Review of an antibody Fv against an Erwiniaceae MPN domain-containing protein

The binder, an antibody Fv, covers two helices and the neighbouring loops of an MPN domain-containing protein from Erwiniaceae. This surface mixes hydrophobic side chains with arginines, asparagines and accessible backbone groups. All structures and outcomes here are computed rather than measured, and real binding may differ.

Target sequence: MRRRWRLITATPLAPFFESSSVSGEFFRAKLAGREREVFTVAFLNNQHQLLAYEEIFEGSIASVEIHPREVVRRALQLNAAAVILSHNHPSFTPEPSSADIAITGRLKTALELVAVRVIDHIIVAGNETVSLAERGHLNG

Starting design: VH: EVQLEESGGGLVTPGGSLRLSCAASGYKDKDYLDSWVRQTPEKRLEWVAFIITGAFLLSYPDTVKGRFTISRDDAKNTLYLQMSSLQSEDTAMYYCTRRSVNERGYWGRGTTLTVSS VL: QAVVTQESALTTSPGETVTLTCRSSTGPVDEGQMLNWVQEKPDHLFTGLIGATNVRKAGVPVRFSGSLIGGKAALTITGAQTEDEAIYFCALRLGDLLVFGGGTKLTVL

The predicted pose of the binder on its target:
Amino acid sequence: MRRRWRLITATPLAPFFESSSVSGEFFRAKLAGREREVFTVAFLNNQHQLLAYEEIFEGSIASVEIHPREVVRRALQLNAAAVILSHNHPSFTPEPSSADIAITGRLKTALELVAVRVIDHIIVAGNETVSLAERGHLNG
Amino acid sequence: EVQLEESGGGLVTPGGSLRLSCAASGYKDKDYLDSWVRQTPEKRLEWVAFIITGAFLLSYPDTVKGRFTISRDDAKNTLYLQMSSLQSEDTAMYYCTRRSVNERGYWGRGTTLTVSS
Amino acid sequence: QAVVTQESALTTSPGETVTLTCRSSTGPVDEGQMLNWVQEKPDHLFTGLIGATNVRKAGVPVRFSGSLIGGKAALTITGAQTEDEAIYFCALRLGDLLVFGGGTKLTVL
Repeated sequence: MRRRWRLITATPLAPFFESSSVSGEFFRAKLAGREREVFTVAFLNNQHQLLAYEEIFEGSIASVEIHPREVVRRALQLNAAAVILSHNHPSFTPEPSSADIAITGRLKTALELVAVRVIDHIIVAGNETVSLAERGHLNG
Repeated sequence: EVQLEESGGGLVTPGGSLRLSCAASGYKDKDYLDSWVRQTPEKRLEWVAFIITGAFLLSYPDTVKGRFTISRDDAKNTLYLQMSSLQSEDTAMYYCTRRSVNERGYWGRGTTLTVSS
Repeated sequence: QAVVTQESALTTSPGETVTLTCRSSTGPVDEGQMLNWVQEKPDHLFTGLIGATNVRKAGVPVRFSGSLIGGKAALTITGAQTEDEAIYFCALRLGDLLVFGGGTKLTVL
């Protein structure tokens, strides 16, 4: 008998990601106060309920190349429909860097090839958050 | 215009090996989902491998995992499918396919593999 | 193993609207699962049509549209033409697997 690979936990108990303000509160709780940059991904089902929240790497996005392979692999393994990207700026500067925008575009292109949507990329800088979607950096 | 041409099909006895090639031309994007898809004699389509070029991510169904390997030669712009331990169920027309975010999927004309004694 | 099911055959007339459907044995089809519709014409001429639902690709006639209806993926041809006579396959992404439906033979009379 072949196994079914659709292992989705009960969705009513998972957090709902309904808006950038709700998403910001979640990621601020996870990332505020971290001394190093940490890049994370929230993997979501089609109702935007959380399947998994994973730290992909720790370190500056500008100095370390994030390879889309690992994010795409996890999205497929989890049967995700969408993702929200997030990282923090220990410098307390909320503005997106060119590196932040570039990695978002690379991940969006790779994930869309397999029908996984990138909903947003949230930057956490102390008590502030910035949405790349609201800033128009996810167009396309 | 993207064009795909498969080659390397033929007649093989059970347990044999064969490598298929797919020459691609007409560059437009740098990120693709490249796949090998086969159509069985019963006219069913079956995915047998894919690669996401920008992410270098490979995937196979359990039916071929461990027996088939997808790879690329970027200098020749050629996609490969190395097949081993071939079985009669592998008899099919094999197509390479390529899609990007912005364009429809392109398919080659296919190459035939027959596995029989 | 997941099974993806389509109508075996449908008949329509030029100018009519026809809808082909695609269902999964694993449950309702969602937007992240509907990967592609593929058209096969005589002499093994395959063409990819629509990727994700409601997303149009360059080179696909506007009469083709994708949607999700009642837990199924749907391909709608608005104003069918005689050259639309073909076999249509859906491809779903189910986890890290790609699964094709059995194909729908569309006849345009």

Numbering runs sequentially along each chain, not by an antibody scheme. Binder residues are marked heavy-chain or light-chain. Each trial mutates the parent sequence, meaning the best design so far.

Trial 1. If the binder is mutated from light-chain glutamate 31 to aspartate and light-chain glycine 95 to isoleucine, it is predicted to bind less strongly. In CDR-L1, the shorter acid gives up a salt bridge to target Arg117. In CDR-L3, isoleucine rests against target Gln77 and Asn79 but lacks glycine's backbone hydrogen bond to Asn79, and light-chain Asp96 leaves target Leu76. Either mutation could be responsible, and neither is kept.

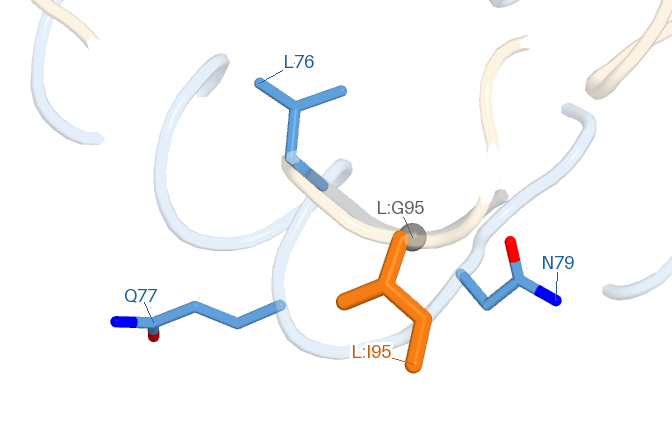
Light-chain glycine 95 to isoleucine near target Leu76, Gln77 and Asn79, with the old side chain gray, the new one orange and target residues blue. In every panel, a dashed line is a polar contact in that particular model; some don't hold up in repeat predictions, and the text doesn't count them.

Trial 2. With light-chain glycine 32 to asparagine, the binder is modelled to hold the target more firmly. Glycine only grazes the target, whereas asparagine hydrogen-bonds to target Asn46 and lies against Ala81. A small amide seems well suited to this partly polar spot, enough to outweigh losing the salt bridge between light-chain Glu31 and target Arg117. This variant becomes the parent sequence.

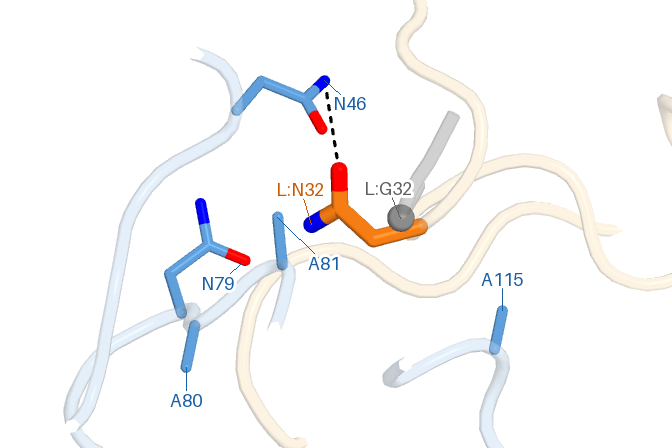
Light-chain glycine 32 to asparagine, with target Asn46, Asn79, Ala80, Ala81 and Ala115.

Trial 3. The heavy-chain alanine 55 to glutamate variant has a lower estimated affinity than the parent sequence. This CDR-H2 alanine touches target Pro68 and Val72 and makes a backbone hydrogen bond with Arg69. Glutamate gains a salt bridge to target Arg106 but retains only Pro68 among the old contacts. Heavy-chain Ile52 and Leu57 also lose target Ala110 and Arg69, respectively. Close fit may matter more here than charge pairing, and alanine stays.

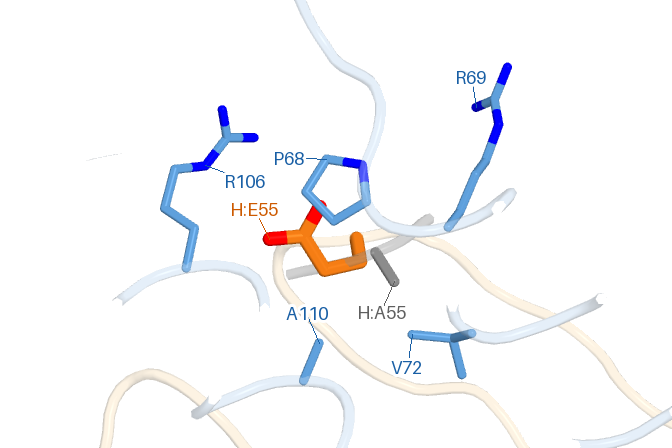
Heavy-chain alanine 55 to glutamate, with target Pro68, Arg69, Val72, Arg106 and Ala110.

Trial 4. For heavy-chain leucine 33 to isoleucine with heavy-chain phenylalanine 56 to leucine, predicted binding deteriorates. Leucine 33, in CDR-H1, sits against target Leu113, which isoleucine scarcely reaches, perhaps because it branches closer to the backbone. Position 56 only brushes target Arg69 with either residue. The contacts point toward position 33, although the pair cannot be separated. Both are dropped.

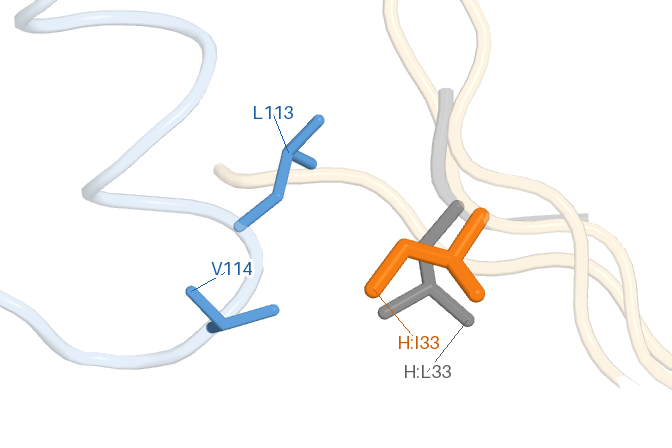
Heavy-chain leucine 33 to isoleucine, with target Leu113 and Val114.

Trial 5. If heavy-chain aspartate 31 goes to serine and heavy-chain alanine 55 to tyrosine, the binder is expected to bind far less strongly. Serine largely gives up aspartate's contact with target Thr109. Tyrosine reaches target Pro68 and Ala110 but loses Val72 and the backbone bond with Arg69. Like glutamate, it may be too large for the loop to sit close, though serine could share the cost. The parent sequence stands.

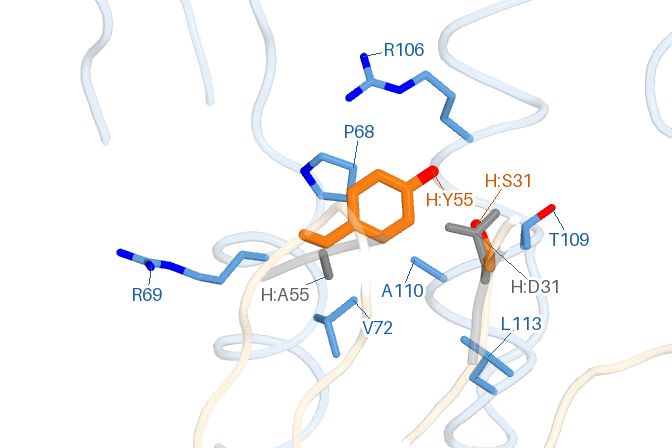
Heavy-chain alanine 55 to tyrosine and aspartate 31 to serine, with target Pro68, Arg69, Val72, Thr109 and Ala110.

Trial 6. With light-chain glutamate 31 to isoleucine and light-chain asparagine 32 to tryptophan, the modelled hold on the target is much weaker. Position 31 goes from marginal contact to nothing lasting. Tryptophan leans on target Arg117 in place of asparagine's contacts with Asn46 and Ala81. Removing the amide that helps in trial 2 probably contributes, and neither mutation is retained.

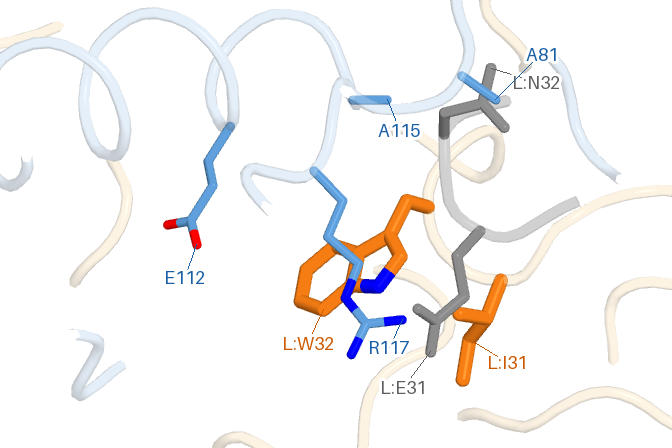
Light-chain asparagine 32 to tryptophan and glutamate 31 to isoleucine, with the old binder laid onto the new pose near target Ala81, Glu112, Ala115 and Arg117.

Trial 7. The variant with light-chain aspartate 30 to serine and light-chain glutamate 31 to tyrosine has an estimated affinity close to that of the parent sequence. Serine preserves the hydrogen bond to target Asn46 but loses the packing around it. Tyrosine contacts target Asn46 and Arg117 and hydrogen-bonds to the latter. Gain and loss may cancel, or this edge may simply tolerate different polar residues. The parent sequence is unchanged.

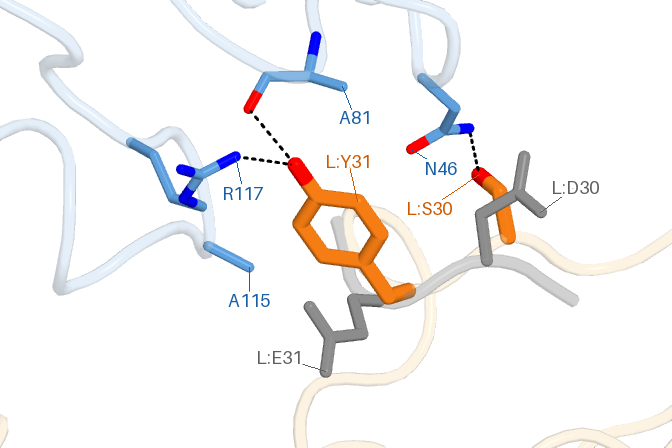
Light-chain glutamate 31 to tyrosine and aspartate 30 to serine, with target Asn46, Ala81, Ala115 and Arg117.

Trial 8. For heavy-chain leucine 33 to valine with heavy-chain leucine 57 to tryptophan, predicted binding deteriorates sharply. In the parent sequence, the first leucine meets target Leu113, and the second lies across Arg69, Val72 and Arg73. The variant cannot be placed reliably, so its contacts are unknown. Valine may be too short or tryptophan too bulky, and both leucines stay.

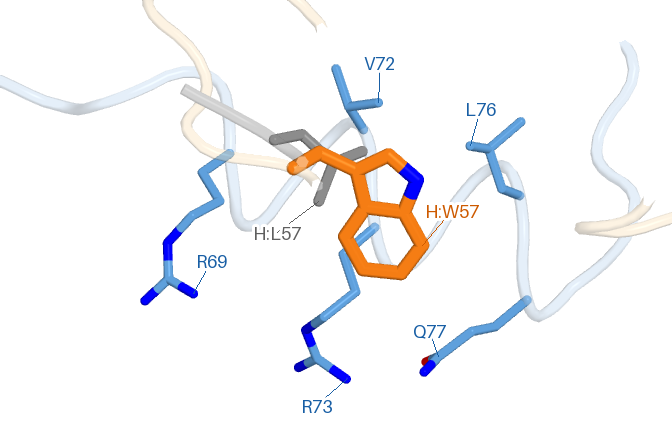
Heavy-chain leucine 57 to tryptophan, with target Arg69, Val72, Arg73, Leu76 and Gln77.

Trial 9. If heavy-chain isoleucine 52 goes to tyrosine and heavy-chain phenylalanine 56 to tryptophan, the binder is predicted to bind much less strongly. Isoleucine fits against target Ala110 and Val114, while phenylalanine hardly meets Arg69. No dependable binding arrangement emerges for the variant. Crowding by the larger rings is plausible but remains a guess, and the pair is discarded.

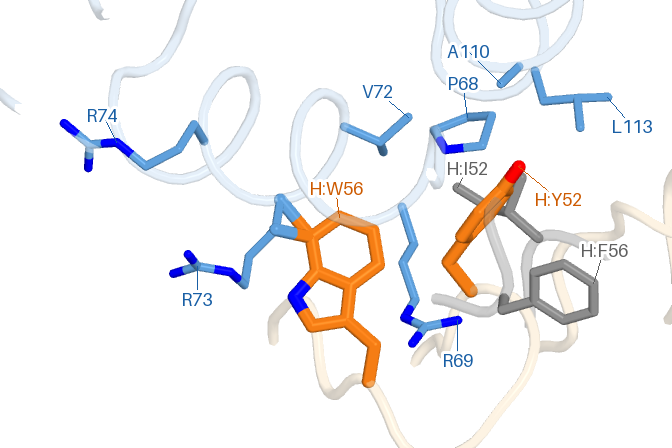
Heavy-chain isoleucine 52 to tyrosine and phenylalanine 56 to tryptophan, with target Pro68, Arg69, Val72, Ala110 and Leu113.

Trial 10. With heavy-chain leucine 33 to glutamate and heavy-chain isoleucine 52 to phenylalanine, the binder is modelled to hold the target far less firmly. The original residues cover the hydrophobic patch of target Ala110, Leu113 and Val114, and the variant's position is again uncertain. Burying a charge there would probably be costly, and the ring may not fit. Neither mutation carries forward.

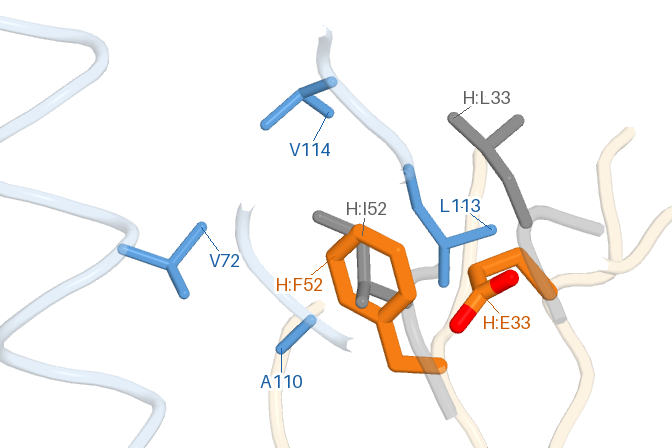
Heavy-chain isoleucine 52 to phenylalanine and leucine 33 to glutamate, with the variant laid onto the earlier design's pose near target Val72, Ala110, Leu113 and Val114.

Trial 11. The heavy-chain leucine 57 to isoleucine variant has a lower estimated affinity than the parent sequence. Both isomers touch target Arg69, Val72 and Arg73, so the direct contacts do not explain the result. Different branching may shift CDR-H2, since heavy-chain Ile52 loses target Ala110 and heavy-chain Ala55 loses its bond with Arg69. Both losses also follow light-chain mutations in trial 6, however, making them weak evidence. Leucine stays.

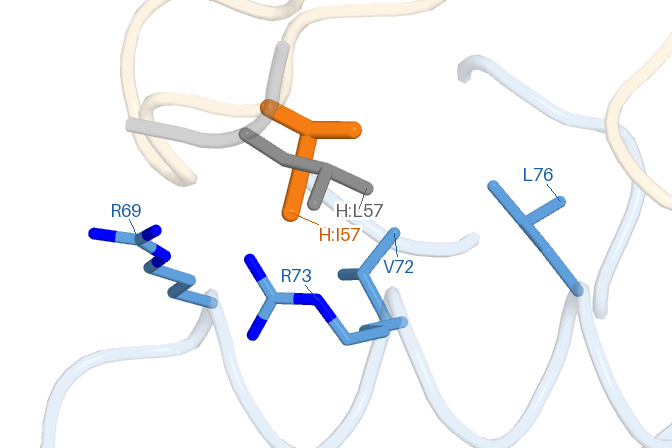
Heavy-chain leucine 57 to isoleucine, with target Arg69, Val72, Arg73 and Leu76.

Trial 12. For light-chain methionine 34 to glycine, predicted binding deteriorates. Neither residue makes lasting contact with the target. Light-chain Asn32 gains a bond to the backbone of target Asn79, but light-chain Leu35 loses Val114, light-chain Arg93 loses its bond to Ala80, and heavy-chain Ile52 loses Ala110. Methionine may support CDR-L1 from within, where flexible glycine cannot, and it is retained.

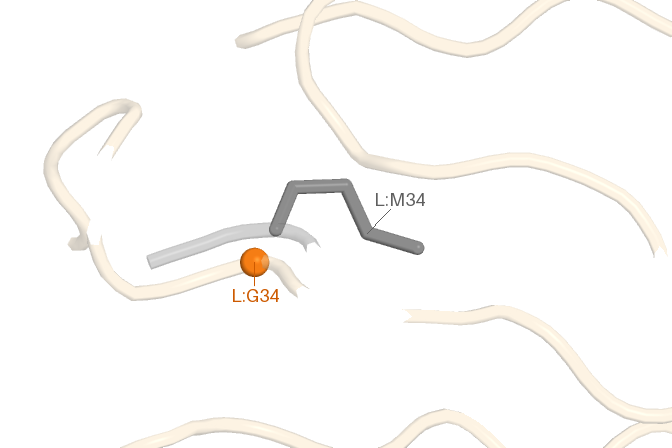
Light-chain methionine 34 to glycine, with no target residue close enough to be drawn.

Trial 13. If heavy-chain phenylalanine 56 goes to asparagine and light-chain glycine 95 to tyrosine, the binder is predicted to bind more strongly. Position 56 now hydrogen-bonds to target Arg69 through its backbone, as heavy-chain Ala55 loses its own bond there. Tyrosine spreads over target Gln77, Leu78 and Asn79 and, unlike isoleucine in trial 1, preserves the backbone bond to Asn79. Light-chain Glu31 regains its salt bridge to target Arg117, and light-chain Asn32 bonds to the Asn79 backbone. The benefit cannot be assigned to either mutation alone, and both enter the parent sequence.

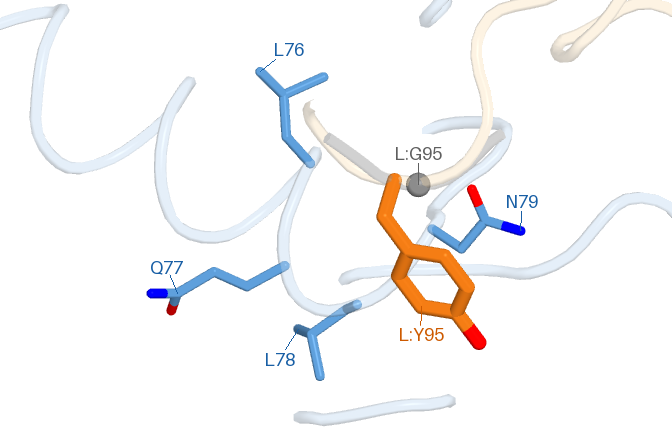
Light-chain glycine 95 to tyrosine, with target Leu76, Gln77, Leu78 and Asn79.

Trial 14. With heavy-chain alanine 55 to glutamate and heavy-chain arginine 99 to lysine, the modelled hold on the target is weaker. Lysine, in CDR-H3, keeps arginine's hydrogen bond to the backbone of target Leu113. Glutamate contacts target Pro68 and Arg69 and again pairs with Arg106, but heavy-chain Ile52 loses both Ala110 and Val114. Trial 3 makes glutamate the likelier cause, without clearing lysine. Neither is kept.

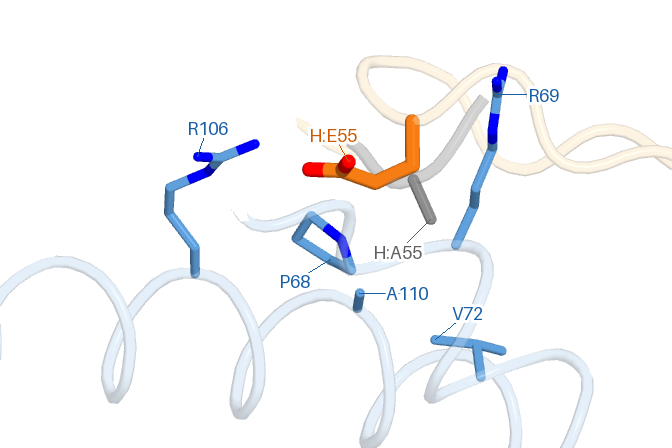
Heavy-chain alanine 55 to glutamate, with target Pro68, Arg69, Val72, Arg106 and Ala110.

The best design overall comes from trial 13 and differs from the start by light-chain Asn32, light-chain Tyr95 and heavy-chain Asn56. It is predicted to bind far better than the starting design, with moderate confidence in the modelled interface.

Final design: VH: EVQLEESGGGLVTPGGSLRLSCAASGYKDKDYLDSWVRQTPEKRLEWVAFIITGANLLSYPDTVKGRFTISRDDAKNTLYLQMSSLQSEDTAMYYCTRRSVNERGYWGRGTTLTVSS VL: QAVVTQESALTTSPGETVTLTCRSSTGPVDENQMLNWVQEKPDHLFTGLIGATNVRKAGVPVRFSGSLIGGKAALTITGAQTEDEAIYFCALRLYDLLVFGGGTKLTVL

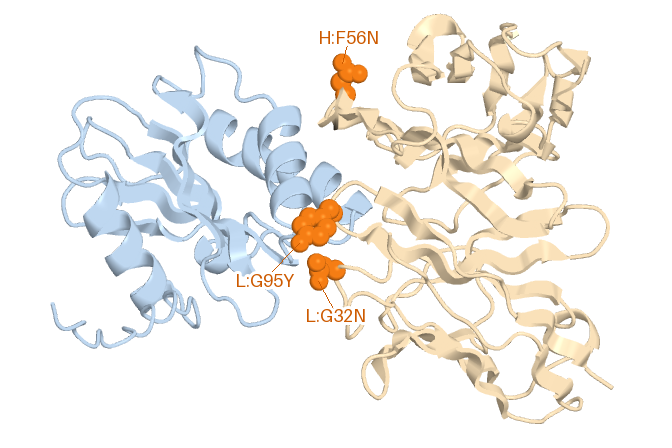
The whole final complex, with the target pale blue, the binder pale orange and the side chains that differ from the start as orange spheres.

On the target's helices, the predictions favor closely fitted aliphatic side chains: heavy-chain Leu33 at Leu113, Ile52 at Ala110 and Val114, a small Ala55 at Pro68, and Leu57 across Arg69, Val72 and Arg73. Light-chain Leu35 adds cover at target Val114. Heavy-chain Arg99 bonds to the target backbone at Leu113, and light-chain Arg93 does so at Ala80 and Val114, although neither arginine is tested alone.

At the target's loops, the predictions favor hydrogen-bonding groups. The clearest case is light-chain Asn32, which reaches target Asn46 and the backbone of Asn79 and Ala80. Light-chain Tyr95 over target Gln77 to Asn79 and heavy-chain Asn56 beside Arg69 are supported as a pair, while light-chain positions 30 and 31 appear to accept some polar alternatives.

The predictions argue against enlarging heavy-chain Ala55, even for a salt bridge, changing heavy-chain Leu57 to isoleucine, or replacing light-chain Met34 with glycine. On the evidence of paired mutations only, they also discourage replacing heavy-chain Leu33 and placing large rings at heavy-chain positions 52 and 57 or light-chain position 32.